The target was the IS3 family transposase from Mammaliicoccus.

Target sequence: MSAKKLTLEEQKEIEIYVLKVRDKYLEEESKKDKKAFKNATYKTIYDLKGEYPVKQLLQIFGIPKSNYYNWLNREPSKRDIENEALKKDILDIYHKSNETYGYRRIYHYIREELGKPVNHKRIQRLMNELGLKGQSHENKKE

Starting minibinder sequence: SEEEERIEAELLAMPEEELYSLFYNYYRYLYEKHYDAGGDGPAVRLFSEAEAEKLARYVPVFRRALLADDDQ

Predicted structure:
């Protein structure tokens, strides 16, 4: 694509789309606080860096380049480590069930058979991250 | 920049949870208004047009507050 300057309308369109993607990541956070906004913002930049230059994404959010790259290089949190371990458990159970279990059955197995206290919403979120389709209770809400 | 200082003072006077909830809903307003031809999503109903215009001027100051942790 040419290095043509974006119109104000084109810049607005990209900004709105980028904000919509951030909303997806904000829904994964337990609270809507400063930490949640920062995490969702960084995840959005990481997600979209293949569609738009990182410099452009940083300008949309008003983020210094160093803040983003420091976030990229951070050590995994305890929660990140637990999430990766849970993803492995979810995958193992899902495959043993011939890919039939939804998040509620996987949640029950993890709590009762593996003895790991987890929230069912956490299991649902991790299954979504893994791209696994299961029967969720929210499908019956209409 | 006096306008920005006034806005910053107003935003800092809000409890943190109210501040971030306000802008969470305002950003949802923006994309619902943009993508929904009827403009009738839940977040659109939270703001009058006058409130939305005001918040549009507040966004740059909010972005600075979001980044104003002393970590960097």
């Amino acid at each position: 694509m040419s290095a043509k300057k974006l119109t104000l309308e084109e810049q607005k369109e990209i900004e709105i789309y980028v904000l919509k993607v951030r909303d997806k990541y904000l829904e994964e956070e337990s609270k809507k606080d400063k930490k949640a906004f920062k995490n969702a913002t960084y995840k959005t930049i990481y997600d979209l860096k293949g569609e738009y230059p990182v410099k452009q994404l940083l300008q949309i959010f008003g983020i210094p380049k160093s803040n983003y790259y420091n976030w990229l290089n951070r050590e995994p949190s305890k929660r990140d480590i637990e999430n990766e371990a849970l993803k492995k458990d979810i995958l193992d159970i899902y495959h043993k069930s011939n890919e039939t279990y939804g998040y509620r059955r996987i949640y029950h197995y993890i709590r009762e058979e593996l003895g790991k206290p987890v929230n069912h919403k956490r299991i649902q979120r991790l299954m979504n991250e893994l791209g696994l389709k299961g029967q969720s209770h929210e499908n019956k809400k209409e | 920049s006096e306008e920005e200082e006034r806005i910053e003072a107003e935003l800092l006077a809000m409890p943190e949870e109210e501040l971030y909830s306000l802008f969470y809903n305002y950003y949802r307003y923006l994309y619902e208004k943009h993508y929904d031809a009827g403009g009738d999503g839940p977040a659109v109903r939270l703001f009058s047009e006058a409130e939305a215009e005001k918040l549009a001027r507040y966004v740059p100051v909010f972005r600075r507050a979001l980044l104003a942790d002393d970590d960097q």

All structures and binding outcomes described here were predicted by computation, and none was measured in an experiment.

## Mutant 1: position 63

Changing R to N at binder position 63 was predicted to be neutral, so the starting design remained the baseline. The arginine, in helix 4, lay against target F61 and hydrogen-bonded to the backbone of target I60. Asparagine kept the F61 contact and bonded to that residue's backbone instead, apparently an even trade.

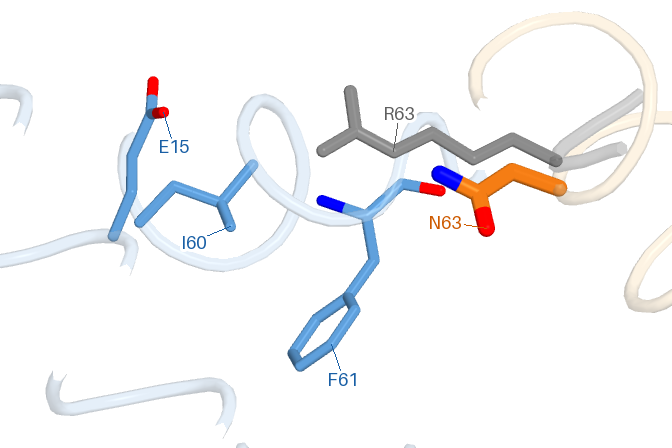
R to N at position 63, with the old side chain gray, the new one orange and target E15, I60 and F61 blue. In every panel, a dashed line is a polar contact in that particular model; some don't hold up in repeat predictions, and the text doesn't count them.

## Mutant 2: positions 24 and 72

Combining Y to F at position 24 with Q to Y at position 72 was predicted to be strongly deleterious. Binder Y24, in helix 2, had rested against target L26, K32 and F37, while the terminal Q72 only grazed target N67 and N70. The mutant could not be placed reliably on the target, and neither change could be blamed alone.

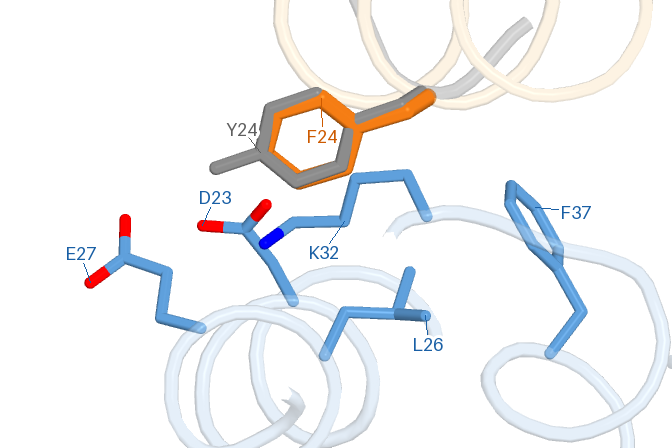
Y to F at position 24, with target L26, K32 and F37.

## Mutant 3: position 68

Computed binding went down sharply with A to E at position 68. The alanine, in helix 4, had made only glancing contact with target K34. Glutamate might seem a natural partner for lysine, but no dependable bound structure emerged to explain the loss.

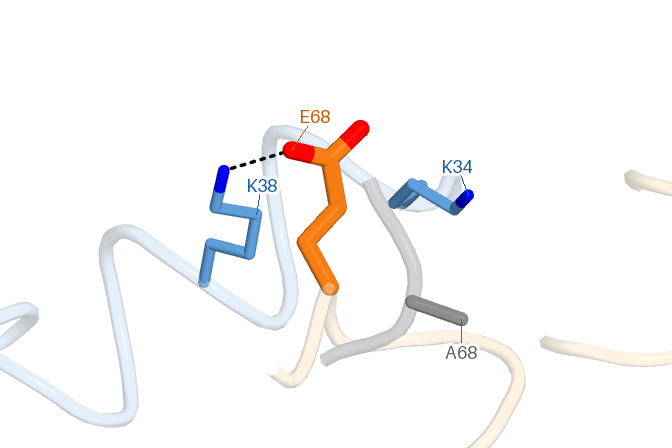
A to E at position 68, with target K34 and K38.

## Mutant 4: position 65

The change of A to L at position 65 was predicted to be beneficial, and this mutant became the baseline. Both residues hydrogen-bonded to target K34 through their own backbone in helix 4, so the contacts did not explain the gain.

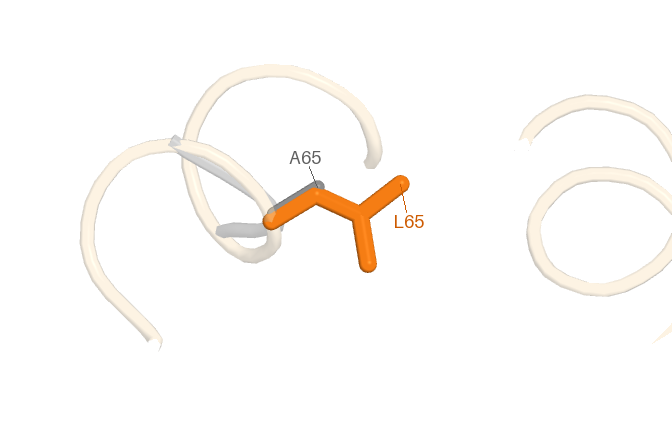
A to L at position 65, with the old binder overlaid on the new pose and no target residue near enough to draw.

## Mutant 5: positions 18 and 27

Together, E to L at position 18 and Y to E at position 27 were predicted to diminish binding. Position 18 had no stable target contact in either form. Further along helix 2, E27 kept the tyrosine's contact with target L19 and formed a salt bridge with target R22, but lost target F37.

Elsewhere, binder R63 gained a salt bridge to target E15, and binder D69 lost one to target K38. The new charge pairs may not have repaid the lost aromatic packing, though neither change was tested alone.

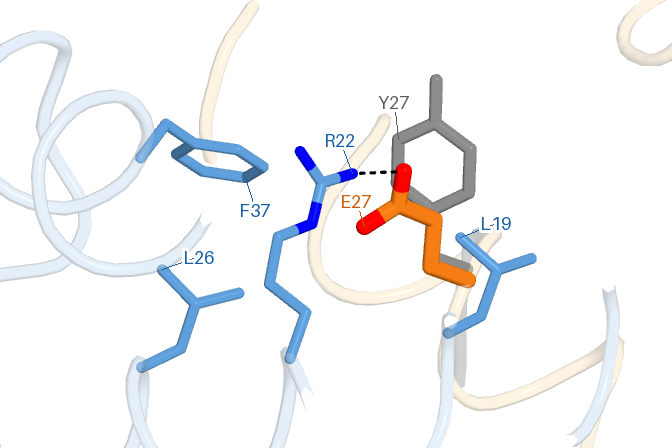
Y to E at position 27, with target L19, R22, L26 and F37.

## Mutant 6: position 66

The calculation strongly disfavored L to W at position 66. The leucine, in helix 4, had nestled among target K34, F37 and K38. Tryptophan may have been too bulky for that space, but the mutant's placement was too uncertain to confirm this.

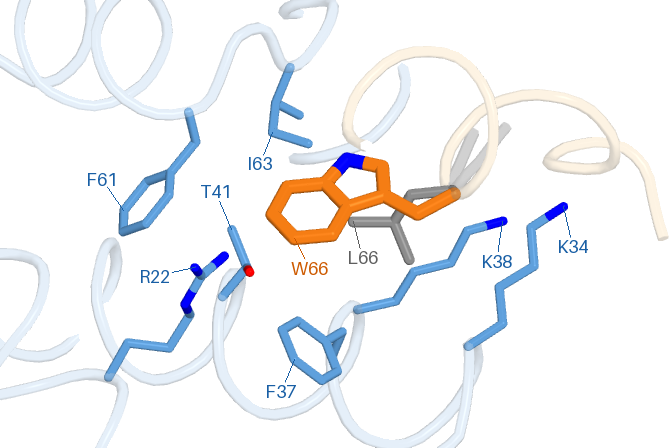
L to W at position 66, with target K34, F37, K38 and T41.

## Mutant 7: position 20

Changing Y to F at position 20 was predicted to be harmless, but was not carried forward. Either ring in helix 2 lay against target D33, K34 and F37, suggesting that the hydroxyl contributed little. Binder L67 also picked up contact with target P64.

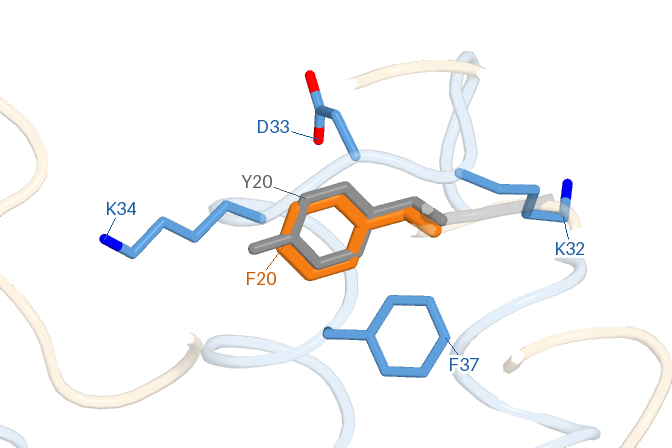
Y to F at position 20, with target K32, D33, K34 and F37.

## Mutant 8: position 63

With R to A at position 63, computed binding went down. Alanine lost the hydrogen bond to the backbone of target I60 and only brushed target F61, suggesting that the site needed a polar group able to reach the backbone. Target K38 also lost its salt bridge with binder D69, while gaining contact with binder L67.

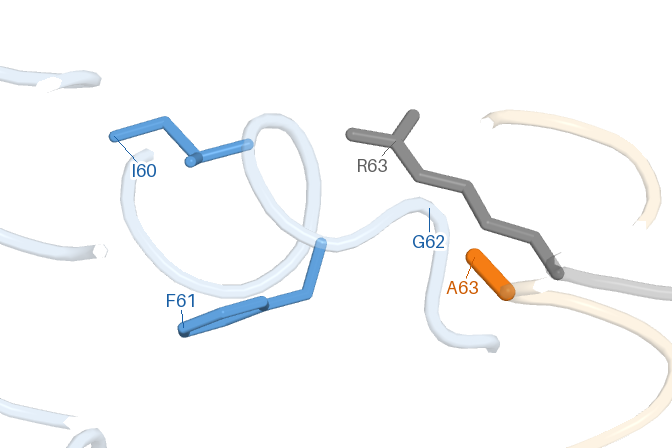
R to A at position 63, with target I60, F61 and G62.

## Mutant 9: position 67

The change of L to W at position 67 was predicted to boost binding and joined L65 in the baseline. Leucine had reached only target I63, whereas tryptophan spread from helix 4 across target K38, T41, Y42, I63, P64 and N67. Its broad ring probably covered surface that leucine had left exposed.

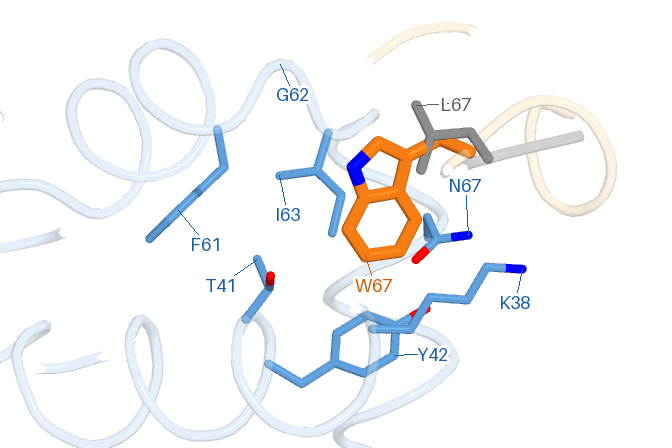
L to W at position 67, with target K38, T41, Y42, I63 and N67.

## Mutant 10: position 63

Changing R to W at position 63 was predicted to be very harmful. Tryptophan leaned against target F61 but gave up the hydrogen bond to the backbone of target I60. Binder R28 also lost its salt bridge to target E27, and binder H34 its hydrogen bond to target E13, so the bulky ring may have shifted how helix 2 sat.

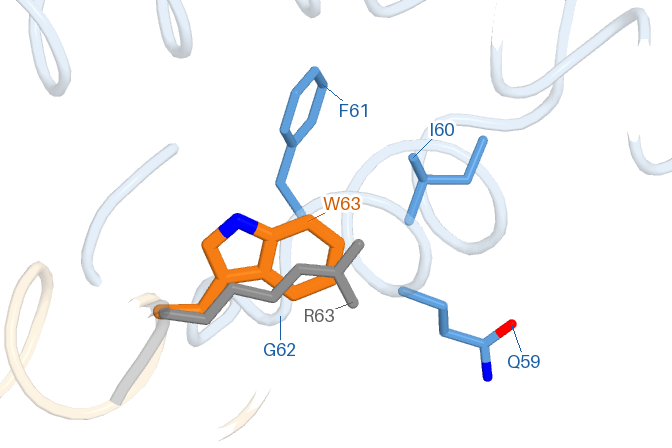
R to W at position 63, with target Q59, I60, F61 and G62.

## Mutant 11: position 23

The calculation disfavored F to V at position 23, in helix 2. Valine sat against target F37, which phenylalanine had only skimmed. Binder E16 also gained a hydrogen bond to the backbone of target K34, and binder Y27 gained contact with target R22. These additions did not explain the decline; perhaps the larger ring had supported the binder's own fold.

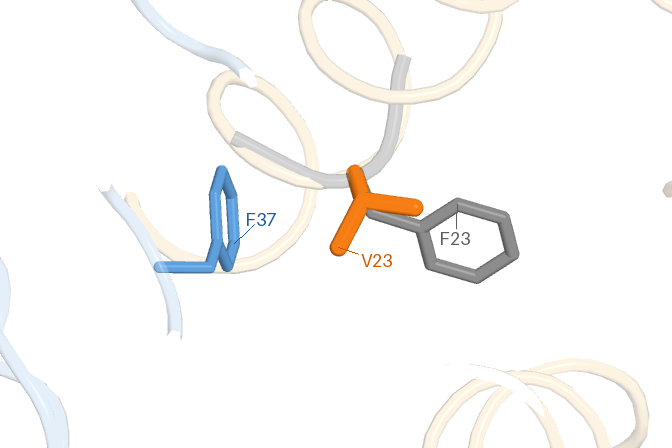
F to V at position 23, with target F37.

## Mutant 12: positions 41 and 63

Computed binding went up with G to S at position 41 plus R to N at position 63, and both entered the baseline. Loop position 41 made no lasting target contact before or after, while position 63 moved its hydrogen bond from the backbone of target I60 to that of F61. N63 alone had been neutral, hinting at a role for serine, but that was on an earlier baseline, so the credit stayed with the pair.

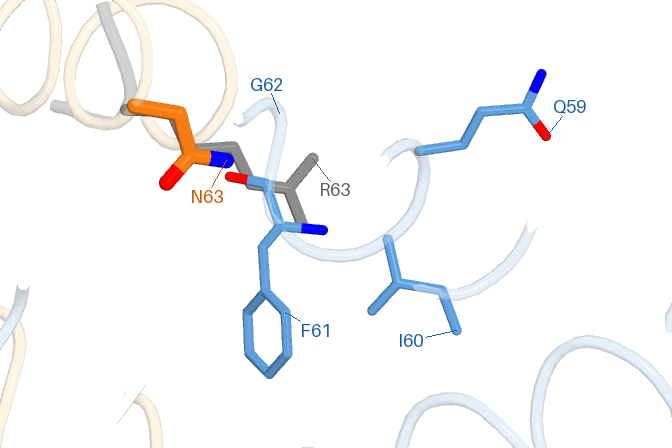
R to N at position 63, with target Q59, I60, F61 and G62.

## Mutant 13: position 70

A change of D to T at position 70 was predicted to be neutral, leaving the baseline as it was. The aspartate in helix 4 had formed a salt bridge with target K38, whereas threonine merely grazed target K34. The bridge apparently added little, as is common when water competes for the charges.

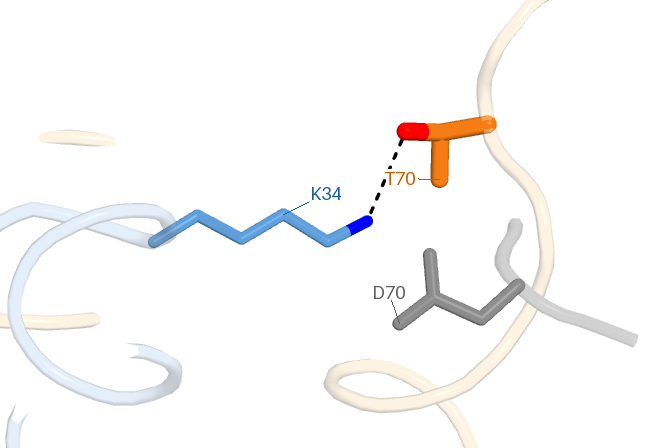
D to T at position 70, with target K34 and the old binder overlaid on the new pose.

## Mutant 14: position 69

Computed binding held about level with D to Q at position 69, and the aspartate was retained. On this baseline neither residue engaged the target consistently from helix 4, which fit the lack of effect.

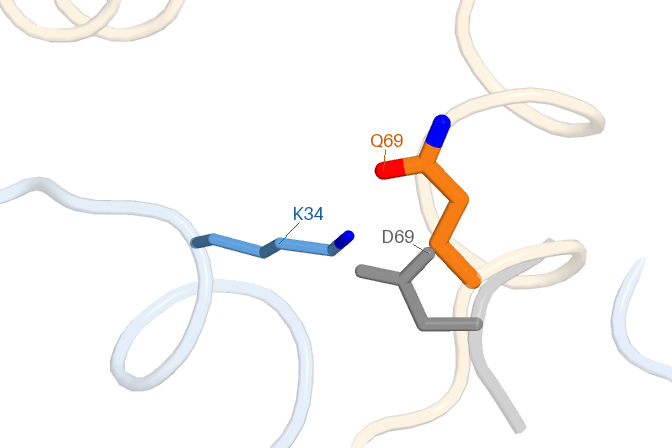
D to Q at position 69, with target K34.

## Mutant 15: position 25

The calculation neither favored nor disfavored N to D at position 25, and the baseline stood. This helix 2 position had no persistent target contact in either form. A salt bridge appeared between binder D71 and target K38, without evident benefit.

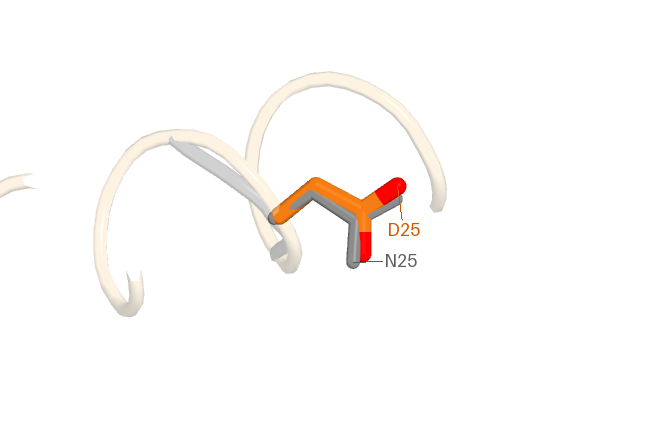
N to D at position 25, with no target residue near enough to draw.

## Mutant 16: positions 35 and 67

Pairing Y to I at position 35 with W to Q at position 67 was predicted to be highly deleterious. In helix 2, Y35 had rested on target I16 and K20, but isoleucine scarcely reached K20. Glutamine kept contact with target I63 and hydrogen-bonded to target Y42 and N67, yet lost the tryptophan's broad coverage. Binder L65 also regained its backbone hydrogen bond to target K34. The added bonds seemingly could not replace the aromatic surface, though each change's share was unknown.

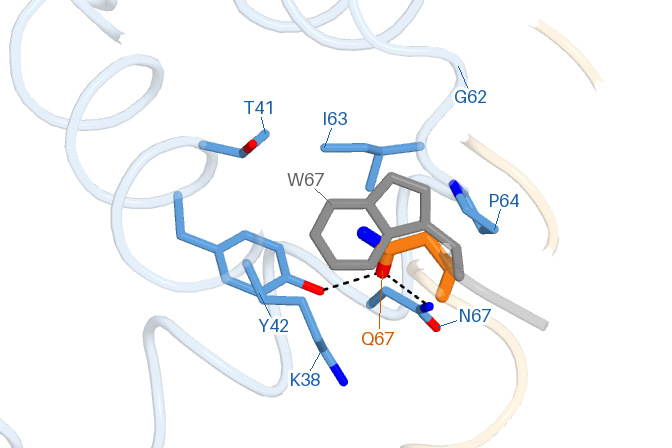
W to Q at position 67, with target K38, T41, Y42, I63, P64 and N67.

## The final design and the target's preferences

Mutant 12 was the best overall, with far better predicted binding than the start. It carried G to S at position 41, R to N at position 63, A to L at position 65 and L to W at position 67.

Final sequence: SEEEERIEAELLAMPEEELYSLFYNYYRYLYEKHYDAGGDSPAVRLFSEAEAEKLARYVPVFNRLLWADDDQ

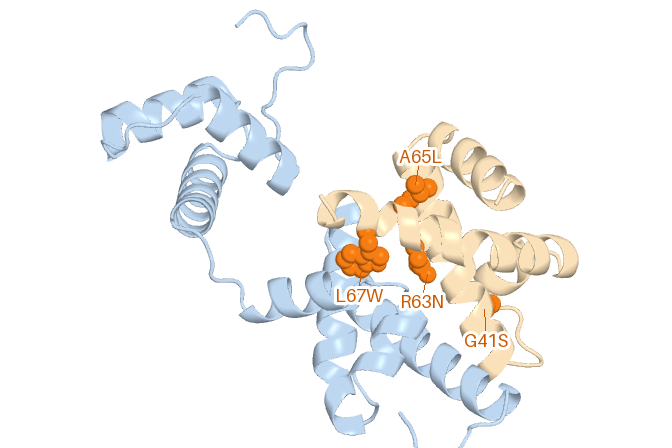
The final complex, with the target pale blue, the binder pale orange and side chains that differ from the start as orange spheres.

The predictions favored a largely aromatic interface. Along binder helix 2, Y20, Y24 and Y27 gathered around target F37, with phenylalanine serving equally at position 20. Binder Y31, H34 and Y35 covered target E13, I16, K20 and D23, while binder R28 paired with target D23 and E27.

In helix 4, binder F62 and L66 also met target F37. The calculation preferred leucine to tryptophan at position 66, but tryptophan at 67, facing the target patch around Y42 and I63. At 63 it favored a side chain that hydrogen-bonded to the target backbone, either asparagine or arginine. Binder L65, and S41 together with N63, were favored for reasons the contacts did not reveal.

The predictions argued against alanine or tryptophan at 63, glutamate at 68 and valine at 23. The pairing of F24 with Y72 was also disfavored, as were the double mutants that traded aromatic packing for salt bridges or hydrogen bonds.